How can an antibody grip a helical surface where acids, bases and polar amides lie mixed with a few oily side chains? Each charge it covers gives up water and needs a suitable partner in return. That is the problem posed by this site on Far upstream element-binding protein 1.

Target sequence: SMNAVQEIMIPASKAGLVIGKGGETIKQLQERAGVKMVMIQDGPQNTGADKPLRITGDPYKVQQAKEMVLELIRDQG

Starting antibody Fv: VH: EVQLVQSGAEVKKPGESLKISCKGSGYTFTNNWIGWVRQMPGKGLEWMGIINPYNSGTRYSPSFQGQVTISADKSISTAYLQWSSLKASDTAMYYCARDTVSILLITSDIWGQGTMVTVSS VL: DIQMTQSPSTLSASVGDRVTITCRASQSVRRYLAWYQQRPGKAPKLLIYKASNLQSGVPSRFSGSGSGTEFTLTISSLQPDDFATYYCQHGNFLTSQATFGQGTKVEIK

This is the structural model for those sequences.
Amino acid sequence: SMNAVQEIMIPASKAGLVIGKGGETIKQLQERAGVKMVMIQDGPQNTGADKPLRITGDPYKVQQAKEMVLELIRDQG
Amino acid sequence: EVQLVQSGAEVKKPGESLKISCKGSGYTFTNNWIGWVRQMPGKGLEWMGIINPYNSGTRYSPSFQGQVTISADKSISTAYLQWSSLKASDTAMYYCARDTVSILLITSDIWGQGTMVTVSS
Amino acid sequence: DIQMTQSPSTLSASVGDRVTITCRASQSVRRYLAWYQQRPGKAPKLLIYKASNLQSGVPSRFSGSGSGTEFTLTISSLQPDDFATYYCQHGNFLTSQATFGQGTKVEIK
């Protein structure tokens, strides 16, 4: 199937939660959903602005990954 | 008609190898992780591990790490549980189960009918 | 590791009774708890996910509640098909854990 790309906006205060210590959490999220994830870092946006999380993979898997990230933020925040 | 259909009952002797199967139908097999659960006679449910059939990524319960092998063949929508050398204590019912993967947690919404494995001298 | 403890281990009840089963976690699992029913000789069946969500096809007499460390499964009016063993379960992919409670057997009085 064709890959999809979605970006979701992550509050700056939650970016560390999504990435995890040493990148461990984002690595596990990628494994769970079967997708690639990249937190987009931008110098001007590091002033508290939301950060884009780019998710790439099978369309269904990308949707699952989005839901996992949002749930993590909601439940661990 | 989402179903997980497992291979038939097995009677084995200690030291023999065994591979049992779990075939999914009625859904896209690679959309969900598949877990394996042991139930020893008269006892409760024990999670053994899970596999992502999309990429064969696996996770094992610490109690079962190194004791069994979980694998999948996505071309035939089948997951497997395998022992290289059975013990009498492996006598149990083994279930496969589909994970309800829209969330971070492991929760099993569809279960196979179970495969009884009896290991005795 | 998170341990799940159910009470009671065995419960005797009559058709029509309200039945309550408790599940306690050794540390907070927030709302990430599921309940399963297993009838004798049958595979487990998902009843409740995420503490309180009724799985499709499950009768409305089943309900779940709780968060954190204490959860309950309630059967508002026990039916003949409900004599079974019930399991709570917490599963966490980040820690590679899926832990069942020891089970609660609901028997005919």
């Amino acid at each position: 199937s064709m890959n999809a790309v979605q970006e979701i906006m992550i509050p700056a205060s939650k970016a560390g939660l999504v990435i995890g210590k040493g990148g461990e959490t984002i690595k596990q999220l990628q494994e769970r959903a079967g997708v690639k994830m990249v937190m987009i870092q931008d110098g001007p946006q590091n002033t508290g602005a939301d950060k884009p999380l780019r998710i790439t993979g099978d369309p269904y898997k990308v949707q699952q990954a989005k839901e996992m990230v949002l749930e993590l933020i909601r439940d661990q925040g | 008609e989402v179903q997980l259909v497992q291979s038939g009952a097995e009677v084995k002797k200690p030291g023999e190898s065994l591979k049992i199967s779990c075939k999914g139908s009625g859904y896209t097999f690679t959309n969900n992780w598949i877990g394996w659960v042991r139930q020893m006679p008269g006892k409760g449910l024990e999670w053994m591990g899970i596999i992502n059939p999309y990429n064969s990524g696996t996770r094992y319960s610490p109690s079962f790490q190194g004791q069994v092998t979980i694998s999948a063949d996505k071309s035939i929508s089948t997951a497997y549980l395998q022992w290289s050398s059975l013990k009498a204590s492996d006598t149990a019912m083994y279930y496969c189960a589909r994970d309800t993967v829209s969330i971070l947690l492991i929760t099993s919404d569809i279960w196979g009918q179970g495969t009884m494995v009896t290991v005795s001298s | 590791d998170i341990q799940m403890t159910q009470s009671p281990s065995t419960l005797s009840a009559s058709v029509g009774d309200r039945v309550t089963i408790t599940c306690r976690a050794s540390q907070s699992v927030r709302r990430y708890l599921a309940w399963y029913q297993q009838r004798p000789g049958k595979a487990p069946k998902l009843l409740i996910y995420k503490a309180s969500n009724l799985q499709s096809g499950v009768p409305s007499r089943f309900s779940g509640s709780g968060s954190g460390t204490e959860f309950t499964l309630t059967i508002s009016s026990l039916q003949p098909d409900d004599f079974a063993t019930y399991y709570c379960q917490h599963g966490n992919f980040l820690t590679s854990q899926a832990t069942f409670g020891q089970g609660t057997k609901v028997e005919i009085k």

Numbering runs sequentially along each chain. Every structure here, and every gain, loss or tie, is a computational estimate rather than a measurement.

## Two polar contacts

Heavy-chain N31 rests on target Y60 and hydrogen-bonds through backbone to Q64, while light-chain K50 pairs with target E71. What follows from heavy-chain N31->K with light-chain K50->Q?

The variant is predicted to bind worse. It finds no reliable pose, so its contacts cannot be read, though giving up a salt bridge plausibly hurts.

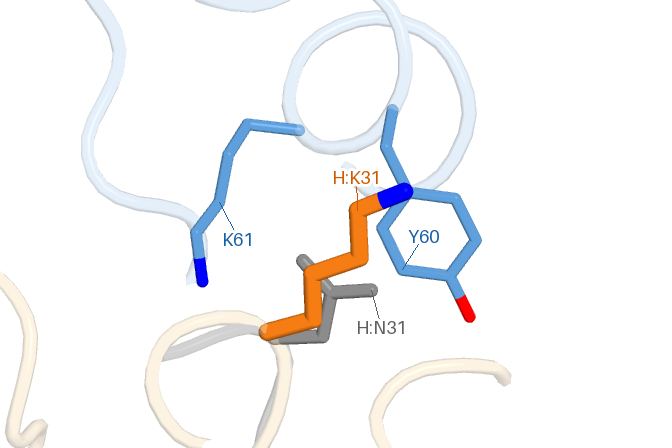
Heavy-chain N31->K, overlaid on the earlier pose near target Y60 and K61, with the old side chain gray, the new orange and the target blue. These views use one predicted model apiece and draw its polar contacts as dashes; the text follows the consensus of the predictions, so the two can differ.

## Beside two glutamates

Heavy-chain G57 has no lasting contact, and I103 lies against target E71. How do G57->V and I103->S fare together?

They outperform in silico, and the variant becomes the working design. V57 leans on target E31, while S103 hydrogen-bonds to E71 and, through backbone, to R32. A hydroxyl may suit the acid better than a hydrocarbon, but either mutation could be responsible.

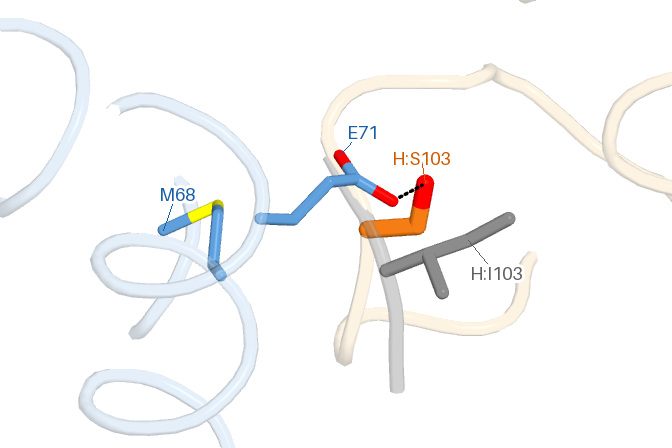
Heavy-chain I103->S with target M68 and E71.

## Around the target's arginine

Heavy-chain D99 forms a salt bridge with target R32, and L105 makes a backbone hydrogen bond to it. Can they become D99->M and L105->V?

This variant is expected to be a weaker binder. Neither new residue holds a contact, and heavy-chain T100 and S103 also release R32. Removing the arginine's counter-charge probably unsettles the loop.

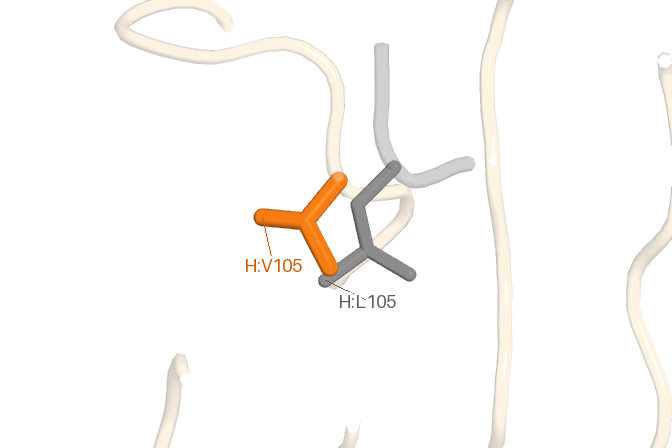
Heavy-chain L105->V, with no target residue near enough to show.

## Neighbors in CDR-H3

Heavy-chain V101 sits against target Q64, and S102 touches Q64 and E67. What do V101->S and S102->K bring?

Predicted binding improves, and both mutations enter the working design. The new residues only graze the target, so contacts do not explain the gain.

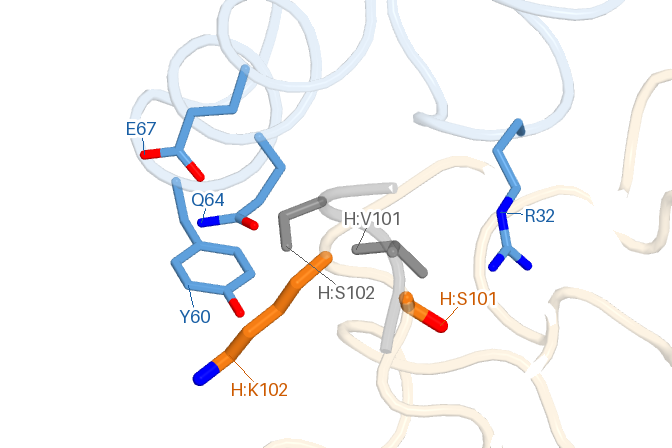
Heavy-chain V101->S and S102->K with target R32, Y60, Q64 and E67.

## A threonine and an arginine

Heavy-chain T30 makes a backbone hydrogen bond to target K61, and R59 pairs with target E31. What happens with T30->L and R59->Y?

The pair underperforms in silico. L30 keeps the backbone bond, but Y59 offers E31 only a neutral hydrogen bond, likely a poorer match than a positive charge.

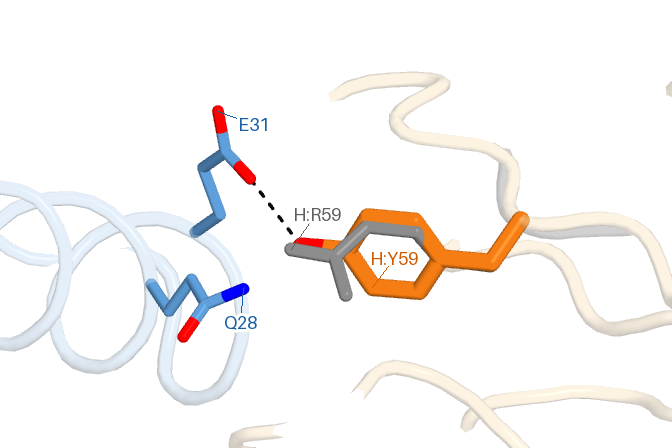
Heavy-chain R59->Y with target Q28 and E31.

## Moving a valine

Heavy-chain V57 contacts target E31, while S101 brushes target R32, Q64 and M68. Where do V57->D and S101->V lead?

The variant is predicted to bind far worse. V101 makes contacts with R32 and Q64, but D57 puts a negative charge beside E31, and heavy-chain Y54 loses its packing. Repulsion is a likely contributor.

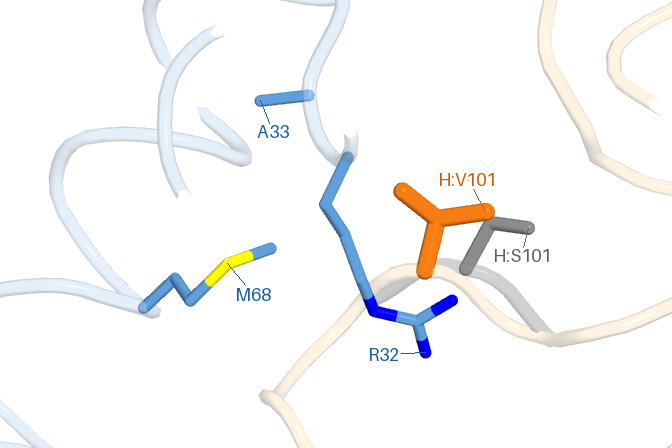
Heavy-chain S101->V with target R32, A33 and M68.

## A pair of serines

Heavy-chain K102 skims target Y60, Q64 and M68, and light-chain Q97 has no stable contact. Do heavy-chain K102->S and light-chain Q97->S matter?

Predicted binding is about unchanged, and the working design stays. S102 touches only lightly and S97 remains unengaged. The lysine seems dispensable, hinting that S101 supplied the earlier gain.

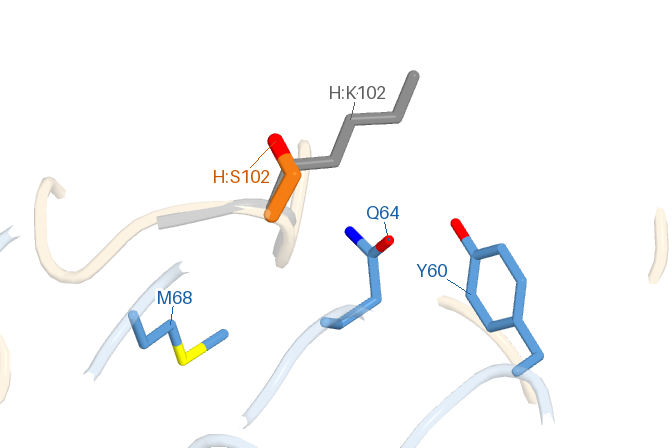
Heavy-chain K102->S with target Y60, Q64 and M68.

## Histidine and arginine

Heavy-chain S101 makes only glancing contacts, as does light-chain Y32 near target E71 and D75. How about heavy-chain S101->H with light-chain Y32->R?

The expectation is a weaker binder. H101 settles against target Q64, but R32 of the light chain finds no lasting partner. Nearby acids evidently do not guarantee a salt bridge.

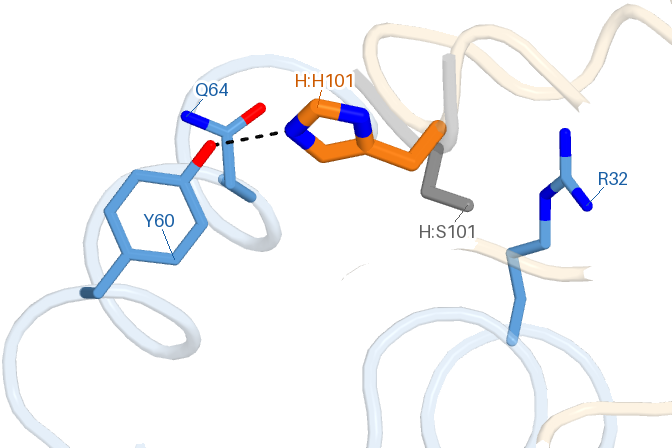
Heavy-chain S101->H with target R32, Y60 and Q64.

## A ring and an acid

Heavy-chain N31 rests on target Y60, and S103 has a backbone hydrogen bond to target R32. What comes of N31->F and S103->D?

The variant underperforms by a wide margin in silico. Both contacts survive, but heavy-chain L104 loses its backbone bond to target E71. An aspartate near that glutamate may be unwelcome, though F31 could share the blame.

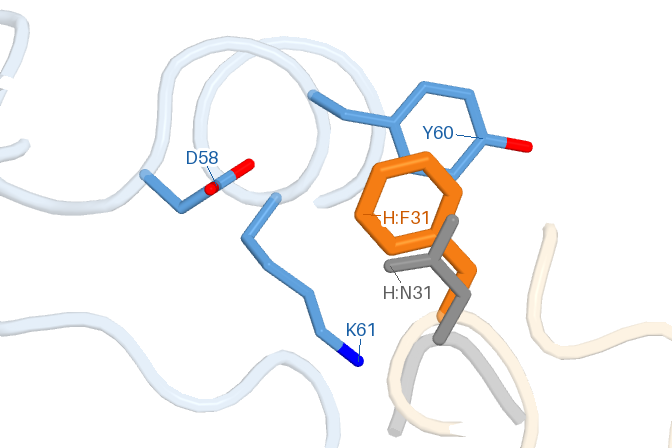
Heavy-chain N31->F with target D58, Y60 and K61.

## Two aromatic positions

Heavy-chain W33 lies against target R32 and hydrogen-bonds to its backbone, while light-chain Y32 grazes target E71 and D75. What if heavy-chain W33->L joins light-chain Y32->R?

Binding is predicted to be worse. This time the new arginine pairs with D75, but L33 hardly reaches target R32. Leucine lacks tryptophan's broad face and hydrogen-bond donor, a loss that may outweigh the salt bridge.

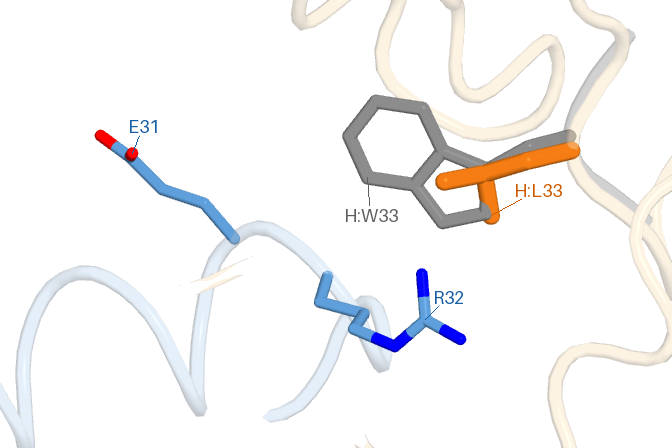
Heavy-chain W33->L with target E31 and R32.

## An arginine on each chain

Heavy-chain R59 pairs with target E31, and light-chain R30 hydrogen-bonds to the backbone of target D75. What is the effect of heavy-chain R59->G and light-chain R30->N?

A weaker binder is expected. N30 preserves the bond to D75, whereas G59 cannot pair with E31, making the missing salt bridge the likelier cause.

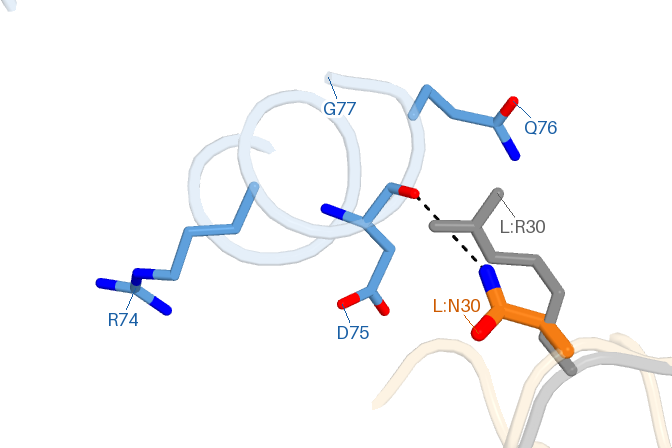
Light-chain R30->N with target R74, D75, Q76 and G77.

## Larger side chains in CDR-H3

Heavy-chain L104 nestles among target L29, M68 and L72, with a backbone bond to E71, while S101 touches little. How do S101->I and L104->Y compare?

They are predicted to bind much worse. I101 meets target Q64, and Y104 lies on E71 and L72 without the L29 and M68 contacts or the backbone bond. Tyrosine may fit this oily patch poorly.

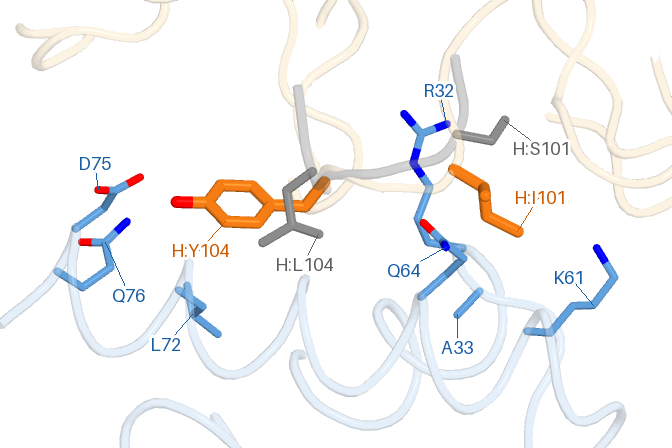
Heavy-chain S101->I and L104->Y with target R32, A33, K61, Q64, L72, D75 and Q76.

## Lysine and leucine

Heavy-chain R59 pairs with target E31, and S101 skims target R32, Q64 and M68. What does R59->K do alongside S101->L?

The variant underperforms in silico. K59 keeps the salt bridge and adds a bond to target Q28, and L101 presses on R32 and M68. Yet heavy-chain L104 slips off target L29, so bulk at 101 may shift the loop.

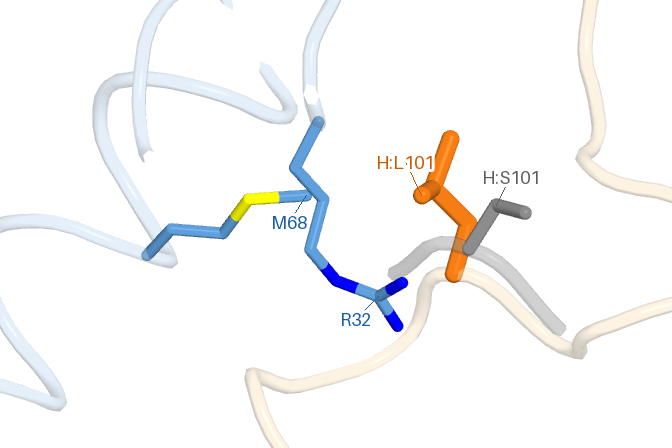
Heavy-chain S101->L with target R32 and M68.

## Valine and tyrosine

Light-chain R30 bonds to the backbone of target D75, while heavy-chain S101 remains loosely engaged. What results from heavy-chain S101->V and light-chain R30->Y?

The prediction is weaker binding. V101 gains no firm contact, and Y30 gives up the hydrogen bond, merely brushing target Q76. Either mutation could be the cost.

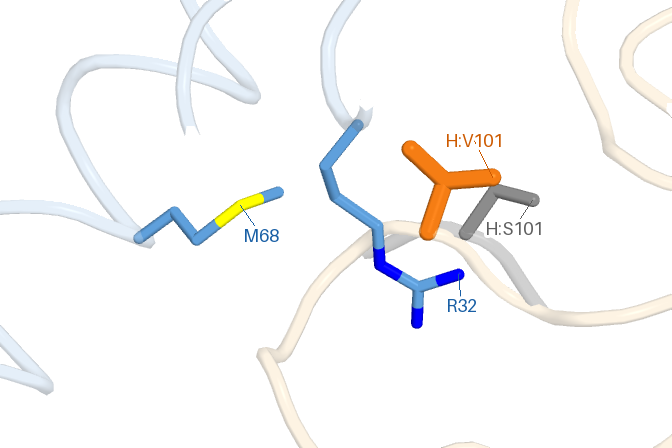
Heavy-chain S101->V with target R32 and M68.

## One ring out, another in

Heavy-chain Y54 covers target G34 and K61, and S103 has its backbone bond to target R32. How do Y54->R and S103->H perform?

They underperform in silico. R54 trades packing for probable repulsion from K61. H103 keeps its bond, but heavy-chain L104 loses its own to target E71, as it did beside D103.

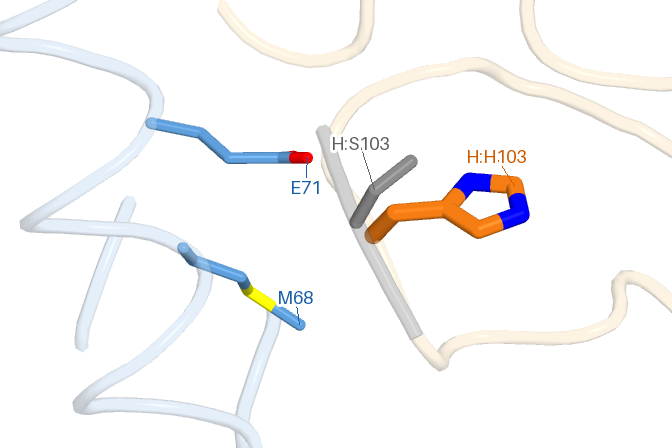
Heavy-chain S103->H with target M68 and E71.

## Two aliphatic positions

Heavy-chain I50 just reaches target R32, and L105 makes a backbone hydrogen bond to it. What happens with I50->Q and L105->S?

This variant is expected to be a stronger binder and becomes the working design. Both positions keep their contacts, while light-chain Y32 gains packing and a hydrogen bond at target E71. The polar replacements may let the loops settle differently, though their effects cannot be separated.

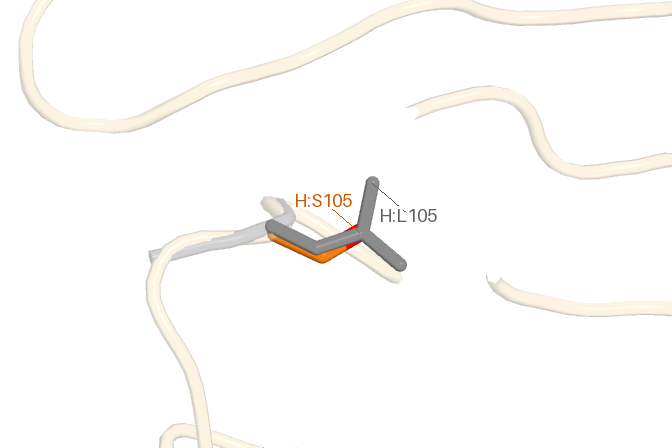
Heavy-chain L105->S, with no target residue within drawing distance.

## What the target wants

That last variant is the best overall, predicted to bind far better than the start, with a confidently modelled interface. It carries heavy-chain I50->Q, G57->V, V101->S, S102->K, I103->S and L105->S.

Final design: VH: EVQLVQSGAEVKKPGESLKISCKGSGYTFTNNWIGWVRQMPGKGLEWMGQINPYNSVTRYSPSFQGQVTISADKSISTAYLQWSSLKASDTAMYYCARDTSKSLSITSDIWGQGTMVTVSS VL: DIQMTQSPSTLSASVGDRVTITCRASQSVRRYLAWYQQRPGKAPKLLIYKASNLQSGVPSRFSGSGSGTEFTLTISSLQPDDFATYYCQHGNFLTSQATFGQGTKVEIK

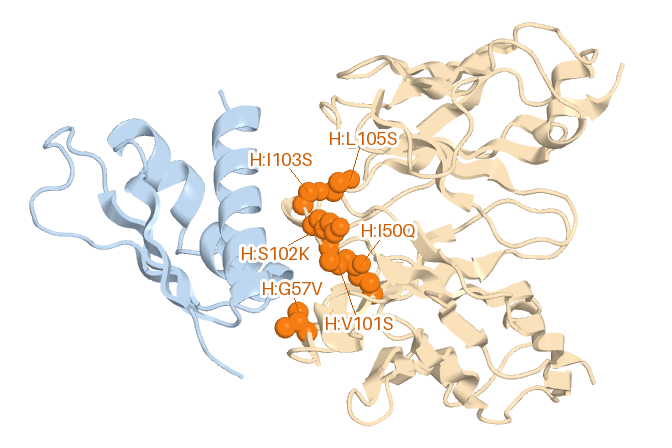
The final complex, with the target pale blue, the antibody pale orange and the changed side chains as orange spheres.

Because mutations came in pairs, individual preferences are inferences. The predictions favor surrounding target R32 with the acid of heavy-chain D99, the ring of W33 and backbone hydrogen bonds from CDR-H3. Target E31 suits heavy-chain R59 and a neutral V57. Heavy-chain L104 serves the oily patch at target M68 and L72, and Y54 covers target G34 and K61. Light-chain R30, Y32 and K50 supply polar partners for target E71 and D75, while light-chain F93 and L94 pack around target Q28.

Small serines are favored at heavy-chain 101, 103 and 105, whereas 102 appears tolerant. The predictions argue against like charges beside target E31, E71 or K61, against removing salt bridges or aromatic packing, and against enlarging CDR-H3 side chains simply to add contact.